Client: Which surface of the target, an SH3 domain-containing protein from Actinomycetota, does this 65-residue minibinder cover? Here are the two chains.

Target sequence: MDPRGAAGGNHVLTCRIIHDHVASYPDAPVFSAGEELTVESRETVWEGWVWCVNREGRGAWVPEGFVTRRGGVCTALRDYDSSELNVRAGDVVEVHEEAAGWLWCRDREGRWGWIPAFCTERREA

Starting binder sequence: MFFRFKNKVLREIFLKLLTKYMHLQTRLHQAERSGGDEAEEERIEEEIKKVKKLIKELLELEKKQ

Computed backbone of the complex, before any changes:
Amino acid sequence: MDPRGAAGGNHVLTCRIIHDHVASYPDAPVFSAGEELTVESRETVWEGWVWCVNREGRGAWVPEGFVTRRGGVCTALRDYDSSELNVRAGDVVEVHEEAAGWLWCRDREGRWGWIPAFCTERREA
Amino acid sequence: MFFRFKNKVLREIFLKLLTKYMHLQTRLHQAERSGGDEAEEERIEEEIKKVKKLIKELLELEKKQ
């Protein structure tokens, strides 16, 4: 009998929050796969993120790997929800995806959003 | 990924400042789109200036290491 089989029953990763994170801006945009975006020049200090604005003028930081760029015009390669998750130290969240130092998480109440990896015990993302 | 600082505590402080900066830029964009609250826009711009100054000072300190 394989001992590792007994330990591997749940594949959803969880982690504990070690620093509070507050998403303190309203109306986080959602971009659809195939949507045309403009990459605008904003001073970026977090490598791997670009500032993108859709045709309606809604802007958000987007991981570089989620867009393709051609001469100043870019296209979303996938659906992207820019929402962030509010958490407090001690909370436990499910980790579903990592991009450029942030984790796409789900809390116990079923809410979804990005959290900086350094706010969690994983820190490495 | 981004290894600006060898010291873990300083790196965490740096990442918190970067997060704040990204948030303020997003909030500024949203306030500008809404229009009609120039005082809020100015307050956000002032916060951005303060955070940028702190980031610059932290980077200068790291260079001296």
């Amino acid at each position: 009998m394989d001992p590792r089989g007994a330990a591997g029953g749940n594949h959803v990763l969880t982690c504990r929050i070690i620093h509070d994170h507050v998403a303190s801006y309203p109306d986080a945009p959602v971009f659809s796969a195939g949507e045309e975006l403009t990459v605008e020049s904003r001073e970026t200090v977090w490598e791997g993120w670009v500032w993108c604005v859709n045709r309606e003028g809604r802007g958000a930081w987007v991981p570089e790997g989620f867009v393709t760029r051609r001469g100043g015009v870019c296209t979303a390669l996938r659906d992207y929800d820019s929402s962030e998750l509010n958490v407090r130290a001690g909370d436990v969240v499910e980790v579903h995806e990592e991009a450029a130092g942030w984790l796409w998480c789900r809390d116990r109440e079923g809410r979804w959003g990005w959290i900086p990896a350094f706010c969690t015990e994983r820190r490495e993302a | 990924m981004f290894f600006r600082f060898k010291n873990k505590v300083l790196r965490e402080i740096f990442l918190k400042l970067l997060t704040k900066y990204m948030h303020l830029q997003t909030r500024l964009h949203q306030a500008e789109r809404s229009g009609g609250d120039e005082a809020e826009e100015e307050r956000i711009e002032e916060e951005i200036k303060k955070v940028k100054k702190l980031i610059k000072e932290l980077l200068e300190l790291e260079k001296k290491q």

Consultant: It covers a largely aromatic surface with charged residues around it. The target's W46, W49, W61, W102 and F118 form one stretch, and Y25, W51 and V53 another. Around them sit the target's acidic E43, E56 and E84 and its basic R42, R58 and R123. The binder lays its first helix across this surface, while K52 on its second helix forms a salt bridge with the target's E43. Every structure here is computed, and each binding change reflects how a structure prediction model rates that variant's interface, not a measurement.

Client: Start with E12->L. What happens when this acid becomes a greasy side chain?

Consultant: The predicted effect is positive, and this mutant becomes the parent sequence. E12, early in helix 1, forms a salt bridge with the target's R123. L12 gives that up and packs against the target's H19 and F118 instead. A likely reason is that a nonpolar side chain suits F118 better than a charged one.

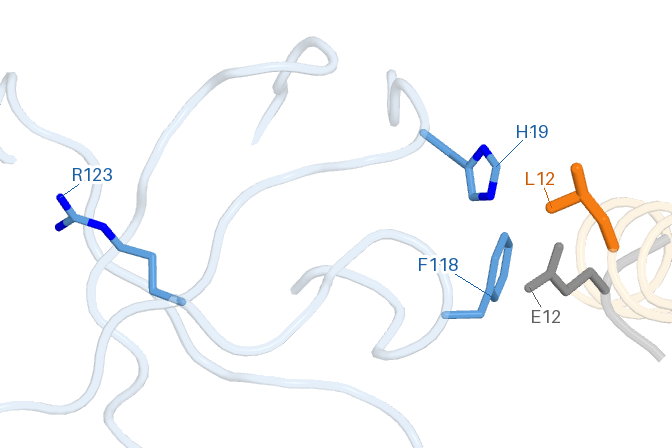
The E12->L mutation beside the target's H19, F118 and R123, with the old side chain in gray, the new one in orange and the target's residues in blue. Dashes in these pictures mark polar contacts in a single prediction; the description keeps to bonds found in a majority of the models.

Client: Now a triple mutant: F2->K, H29->Y and R33->T.

Consultant: It ranks about level with the parent sequence, which stays as it is. K2 touches the target's E47 where F2 packed on W46. Y29 still packs on the target's W51, V53 and G59, adds R42 and G57, and keeps a hydrogen bond to the backbone of G57 but not of G59. T33 loses R33's contacts with E56 and G57. Perhaps the broader contact of Y29 offsets those losses, but the three changes can't be separated.

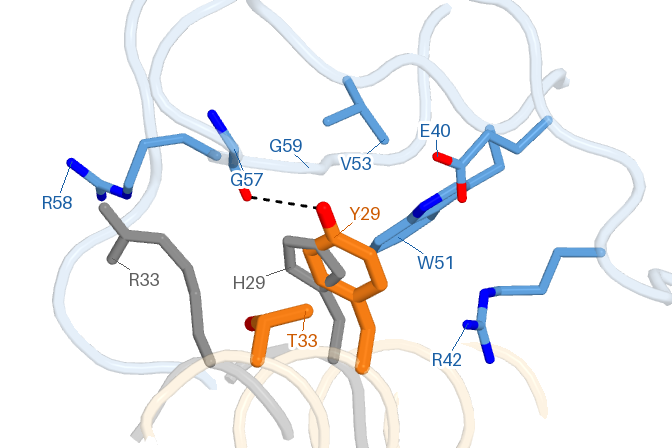
The H29->Y and R33->T mutations near the target's E40, R42, W51, V53, G57, R58 and G59.

Client: What about L15->Y, which puts a bulkier aromatic in the first helix?

Consultant: This one is disfavored by the calculation, so it isn't carried forward. In the parent sequence L15 packs on the target's F118. Y15 keeps that contact and adds W46, yet the binder's F2 loses W46 and its H23 loses A23 and Y25. The larger side chain may disturb its neighbors more than it helps locally.

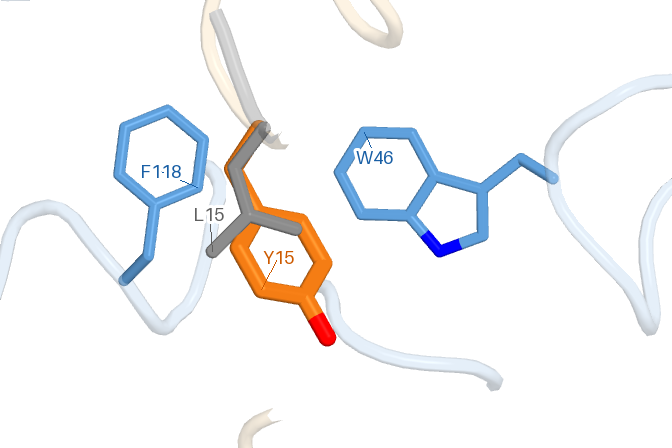
The L15->Y mutation beside the target's W46 and F118.

Client: And L12->I, a swap between two side chains of the same size?

Consultant: It is predicted to be tolerated, with no real change in rank, and the parent sequence stays. I12 packs on the target's H19 and F118 just as L12 does. The two side chains are equally nonpolar, which probably explains the tie.

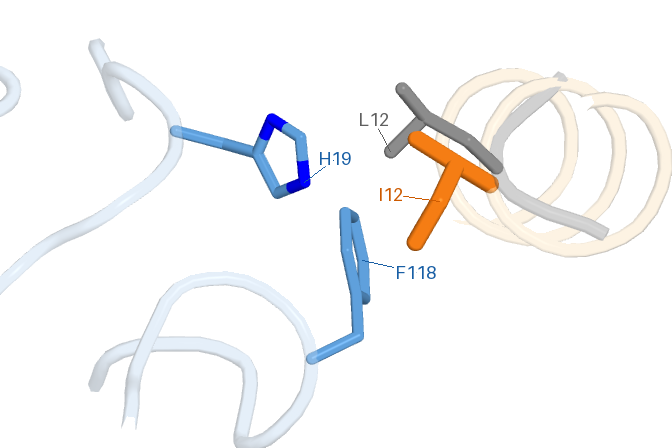
The L12->I mutation facing the target's H19 and F118.

Client: Next, L15->I together with M22->I.

Consultant: That pair is predicted to be severely damaging, and the parent sequence is kept. There, M22 packs on the target's W46, W49, W61 and W102, and its backbone hydrogen-bonds to W61. For the double mutant the model settles on no reliable bound arrangement, so there are no new contacts to compare. Losing the long, flexible methionine may matter, but the pair doesn't show which mutation is responsible.

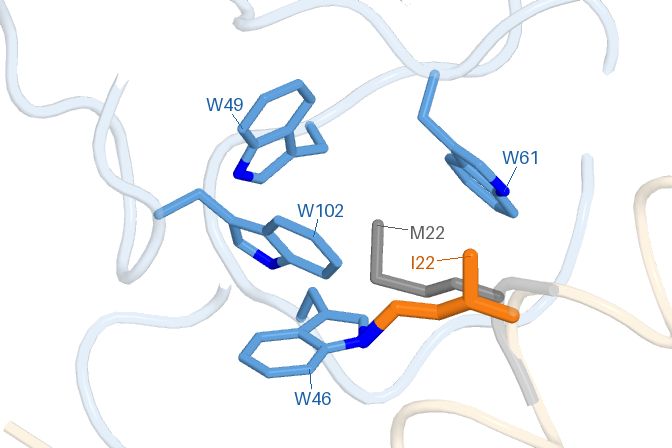
The M22->I mutation among the target's W46, W49, W61 and W102.

Client: Then Y21->I, M22->I and T26->L, all at once?

Consultant: This mutant ranks far worse and is dropped. In the parent sequence Y21 packs on the target's V45, M22 sits among the tryptophans, and T26 packs on Y25 and W51. Again the model finds no trustworthy placement for the binder. Three neighboring contact positions change together, so the blame can't be divided among them.

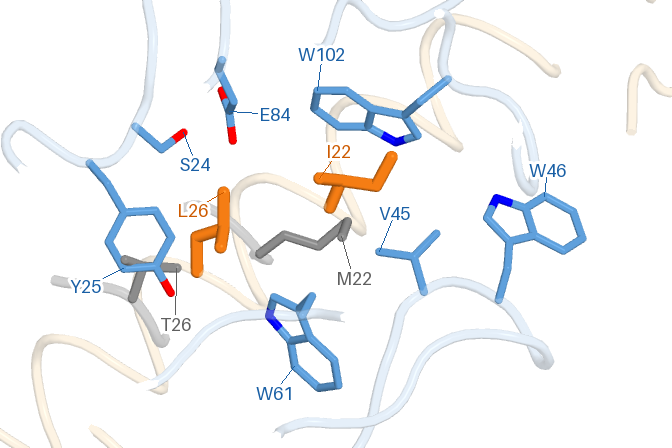
The M22->I and T26->L mutations near the target's S24, Y25, V45, W46, W61, E84 and W102.

Client: How does F2->I with L18->K do?

Consultant: The calculation sees next to no difference, and the parent sequence stays. I2 loses F2's contact with the target's W46. K18 still packs on V45 and W46, as L18 does, perhaps because lysine's long carbon chain can lie against them. F2's contact seems dispensable here, though a small gain from one mutation could hide a small loss from the other.

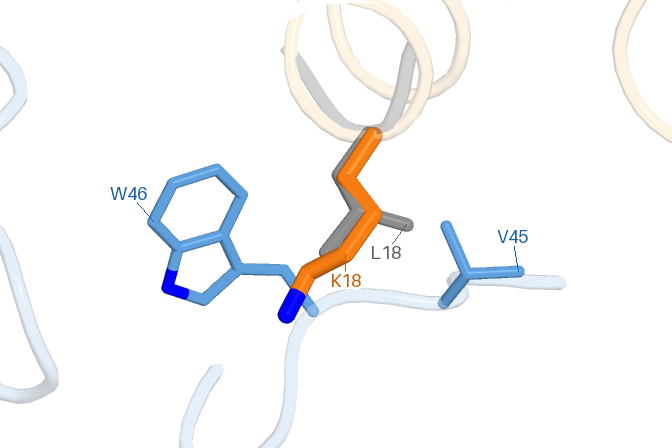
The L18->K mutation against the target's V45 and W46.

Client: F2->I again, now with H23->Q?

Consultant: Its predicted rank is essentially unchanged, so nothing is carried forward. H23 packs on the target's A23, Y25 and E84 and hydrogen-bonds to E84. Q23 keeps the bond to E84, adds one to the backbone of V22, and packs on S24 instead. Glutamine is also polar, which probably lets it stand in for histidine.

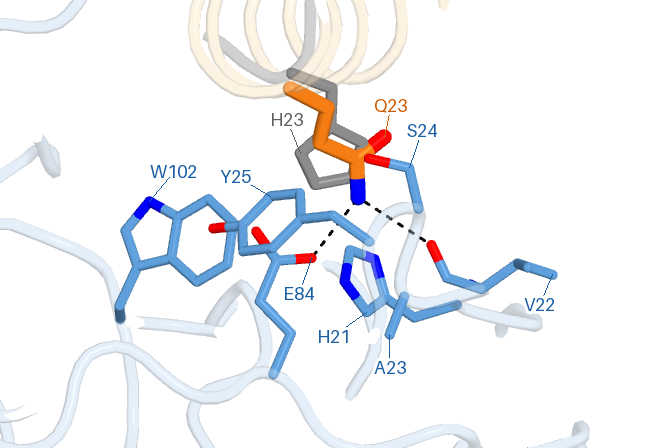
The H23->Q mutation near the target's H21, V22, A23, S24, Y25, E84 and W102.

Client: Now L18->A and T19->V, one side chain trimmed and its neighbor made nonpolar.

Consultant: Together they are predicted to be advantageous, and this mutant is the new parent sequence. A18 keeps the target's W46 but lets go of V45, which the binder's F14 now touches. T19 packs only on W102, whereas V19 reaches W46, W102, P116 and F118. Valine's nonpolar side chain plausibly suits that greasy pocket, though the gain belongs to the pair.

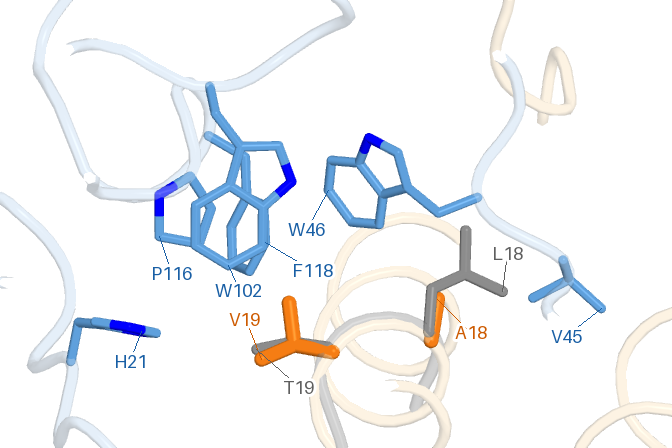
The T19->V and L18->A mutations near the target's H21, V45, W46, W102, P116 and F118.

Client: Does K16->L, which removes a positive charge, change anything?

Consultant: Hardly; the mutation is tolerated in the prediction and the parent sequence stands. K16 packs on the target's F118, and so does L16. Nearby, the binder's H23 regains A23 and Y25 but loses S24, and Y21 loses V45. The charge itself seems to matter little here, since K16 makes no salt bridge.

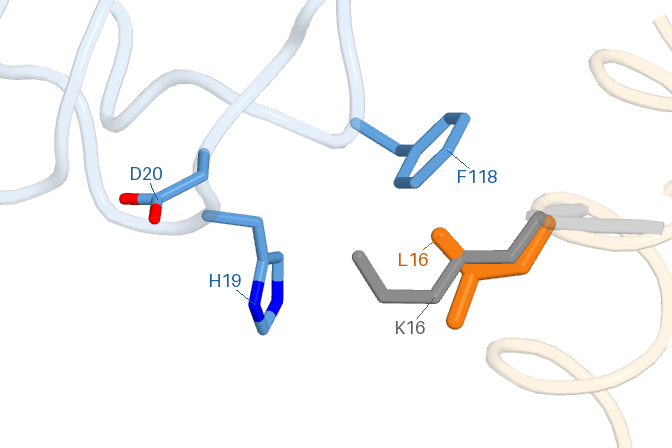
The K16->L mutation beside the target's H19, D20 and F118.

Client: And L15->Q, a polar side chain in place of a greasy one?

Consultant: It ranks about the same as the parent sequence, which isn't replaced. L15 packs on the target's W46 and F118, while Q15 keeps only F118. Y21 also loses V45. The position apparently doesn't need a purely nonpolar side chain.

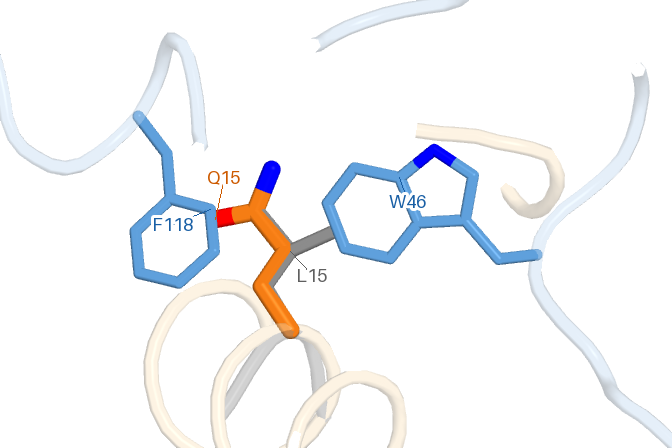
The L15->Q mutation beside the target's W46 and F118.

Client: Take L15->Q once more, joined by Y21->L and R27->D.

Consultant: This triple mutant is favored by the calculation and becomes the parent sequence. Q15 again holds F118. L21 packs only on the target's T44, giving up Y21's contacts with E43 and V45. R27 has no steady contact, but the binder's D27 hydrogen-bonds to the target's Y25, a polar partner it may suit. L15->Q alone changes little, so the gain probably depends on Y21->L, R27->D or the combination.

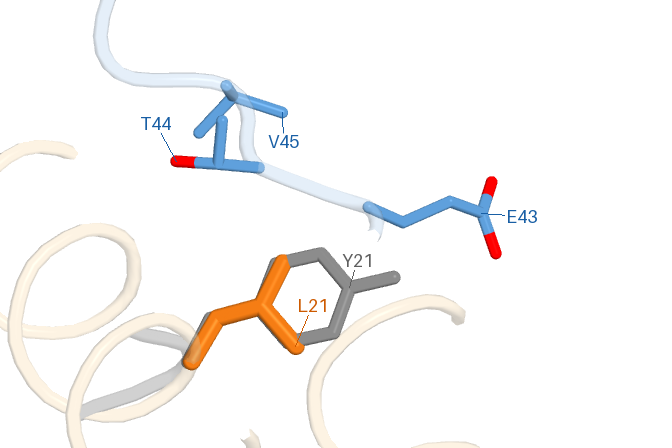
The Y21->L mutation near the target's E43, T44 and V45.

Client: What do H23->Y, Q25->E and E32->F do together?

Consultant: The predicted effect is strongly negative, and the parent sequence stays. Y23 keeps the target's Y25 and E84 but loses A23. E25 gains a salt bridge with R42, while F32 gives up the one E32 makes with that same arginine. That trade, plus lost contacts at P116 and G59, points downward, but it doesn't fully explain so large a drop.

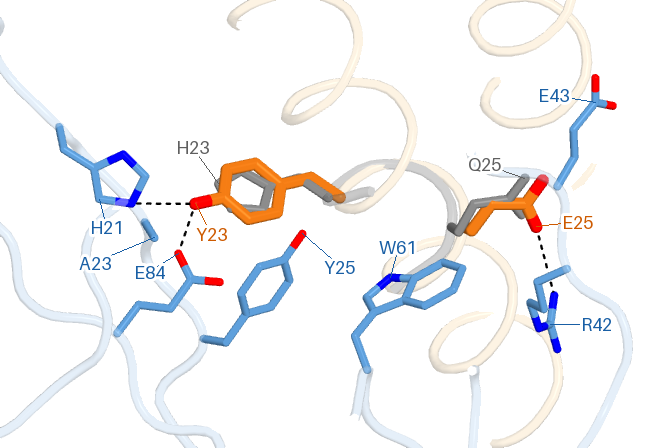
The H23->Y and Q25->E mutations near the target's H21, A23, Y25, R42, E43, W61 and E84.

Client: And H23->V with T26->L?

Consultant: Much worse in the prediction, so it is set aside. In the parent sequence H23 contacts the target's A23, Y25 and E84, with a hydrogen bond to E84, and T26 packs on Y25 and W51. The model gives this mutant no dependable bound pose. Valine can't replace histidine's side-chain hydrogen bond, which may contribute, but the effect of T26->L isn't separated.

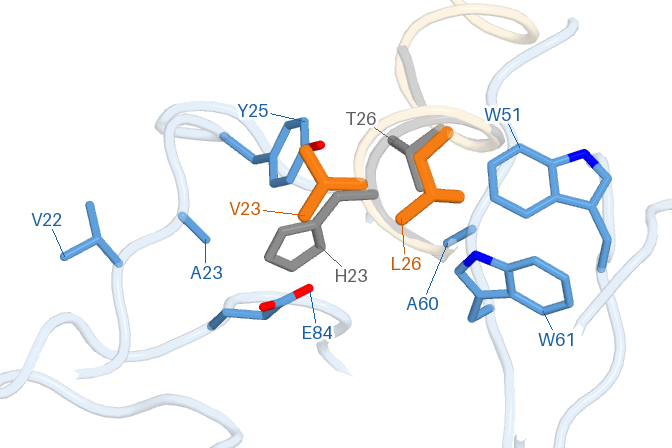
The H23->V and T26->L mutations, laid onto the earlier design's pose, near the target's V22, A23, Y25, W51, A60, W61 and E84.

Client: Next is F2->I, L12->D and A18->L.

Consultant: It ranks worse, and the parent sequence is retained. I2 gains the target's W46, and L18 packs on both V45 and W46. D12, however, loses F118 and makes only slight contact with H19. A charged side chain is a poor match for F118, a likely part of the loss, though the mutations aren't tested apart.

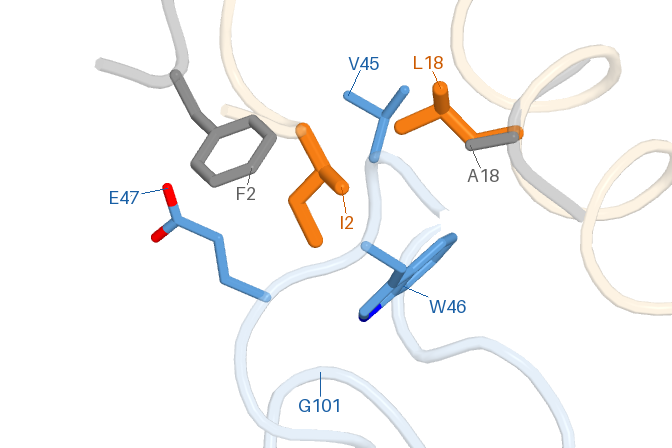
The A18->L and F2->I mutations near the target's V45, W46, E47 and G101.

Client: And L12->W with M22->I?

Consultant: This pair is predicted to be damaging, and the parent sequence is unchanged. W12 keeps the target's H19 and F118 and adds a hydrogen bond to H19. I22 holds W46, W61 and its backbone hydrogen bond to W61, but loses W49. The shorter reach of isoleucine may cost something, as may the bulk of W12.

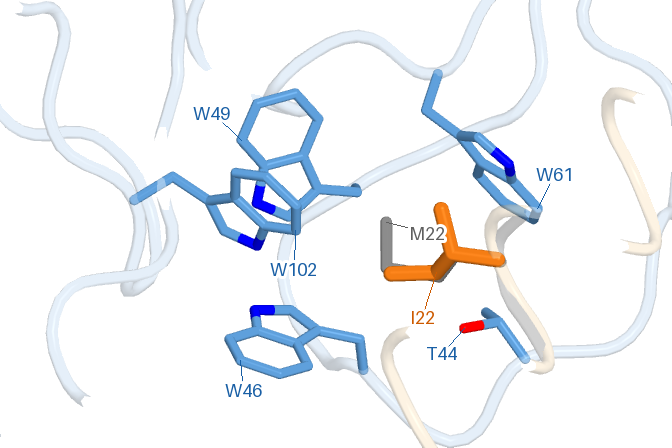
The M22->I mutation near the target's T44, W46, W49, W61 and W102.

Client: Which sequence is best overall?

Consultant: The best is the parent sequence carrying E12->L, L15->Q, L18->A, T19->V, Y21->L and R27->D. It is predicted to rank far better than the starting design.

Final binder sequence: MFFRFKNKVLRLIFQKLAVKLMHLQTDLHQAERSGGDEAEEERIEEEIKKVKKLIKELLELEKKQ

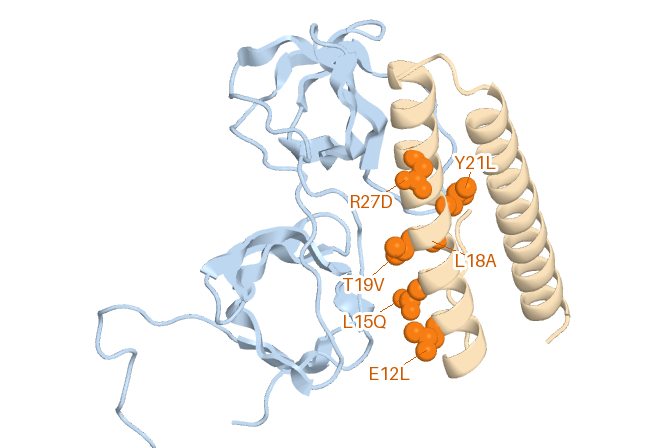
The whole final complex, with the target in pale blue, the binder in pale orange and the side chains that differ from the start as orange spheres.

Client: So what does this target want from a binder?

Consultant: The predictions favor one helix that sets nonpolar side chains against the target's aromatic surface and polar ones around its edge. At position 12, leucine or isoleucine suits H19 and F118; the starting glutamate ranks lower, and aspartate and tryptophan appear only in mutants that rank worse. Position 19 favors valine against W46, W102, P116 and F118, in a gain shared with alanine at 18. Keep methionine at 22, among the tryptophans: every mutant with isoleucine there ranks worse, though always alongside other mutations.

Position 15 accepts leucine or glutamine, but tyrosine is disfavored. Position 16 takes lysine or leucine equally well. At 23, a polar side chain that can hydrogen-bond to E84 looks useful: histidine and glutamine do well, while valine and tyrosine occur only in combinations that fall far behind. Threonine at 26 is the safer choice, since both mutants with leucine there fail badly, again in company. Leucine at 21 and aspartate at 27 belong to a favored combination, so their separate value is open.

Toward the far end of the helix, E32 pairs with the target's R42, and H29 and R33 hydrogen-bond to backbone around G57, though one combined mutant replaces both H29 and R33 without a clear loss. On the second helix, K52 pairs with E43 and is untested. Above all, avoid placing a charge against F118, and be wary of changing several central contacts at once.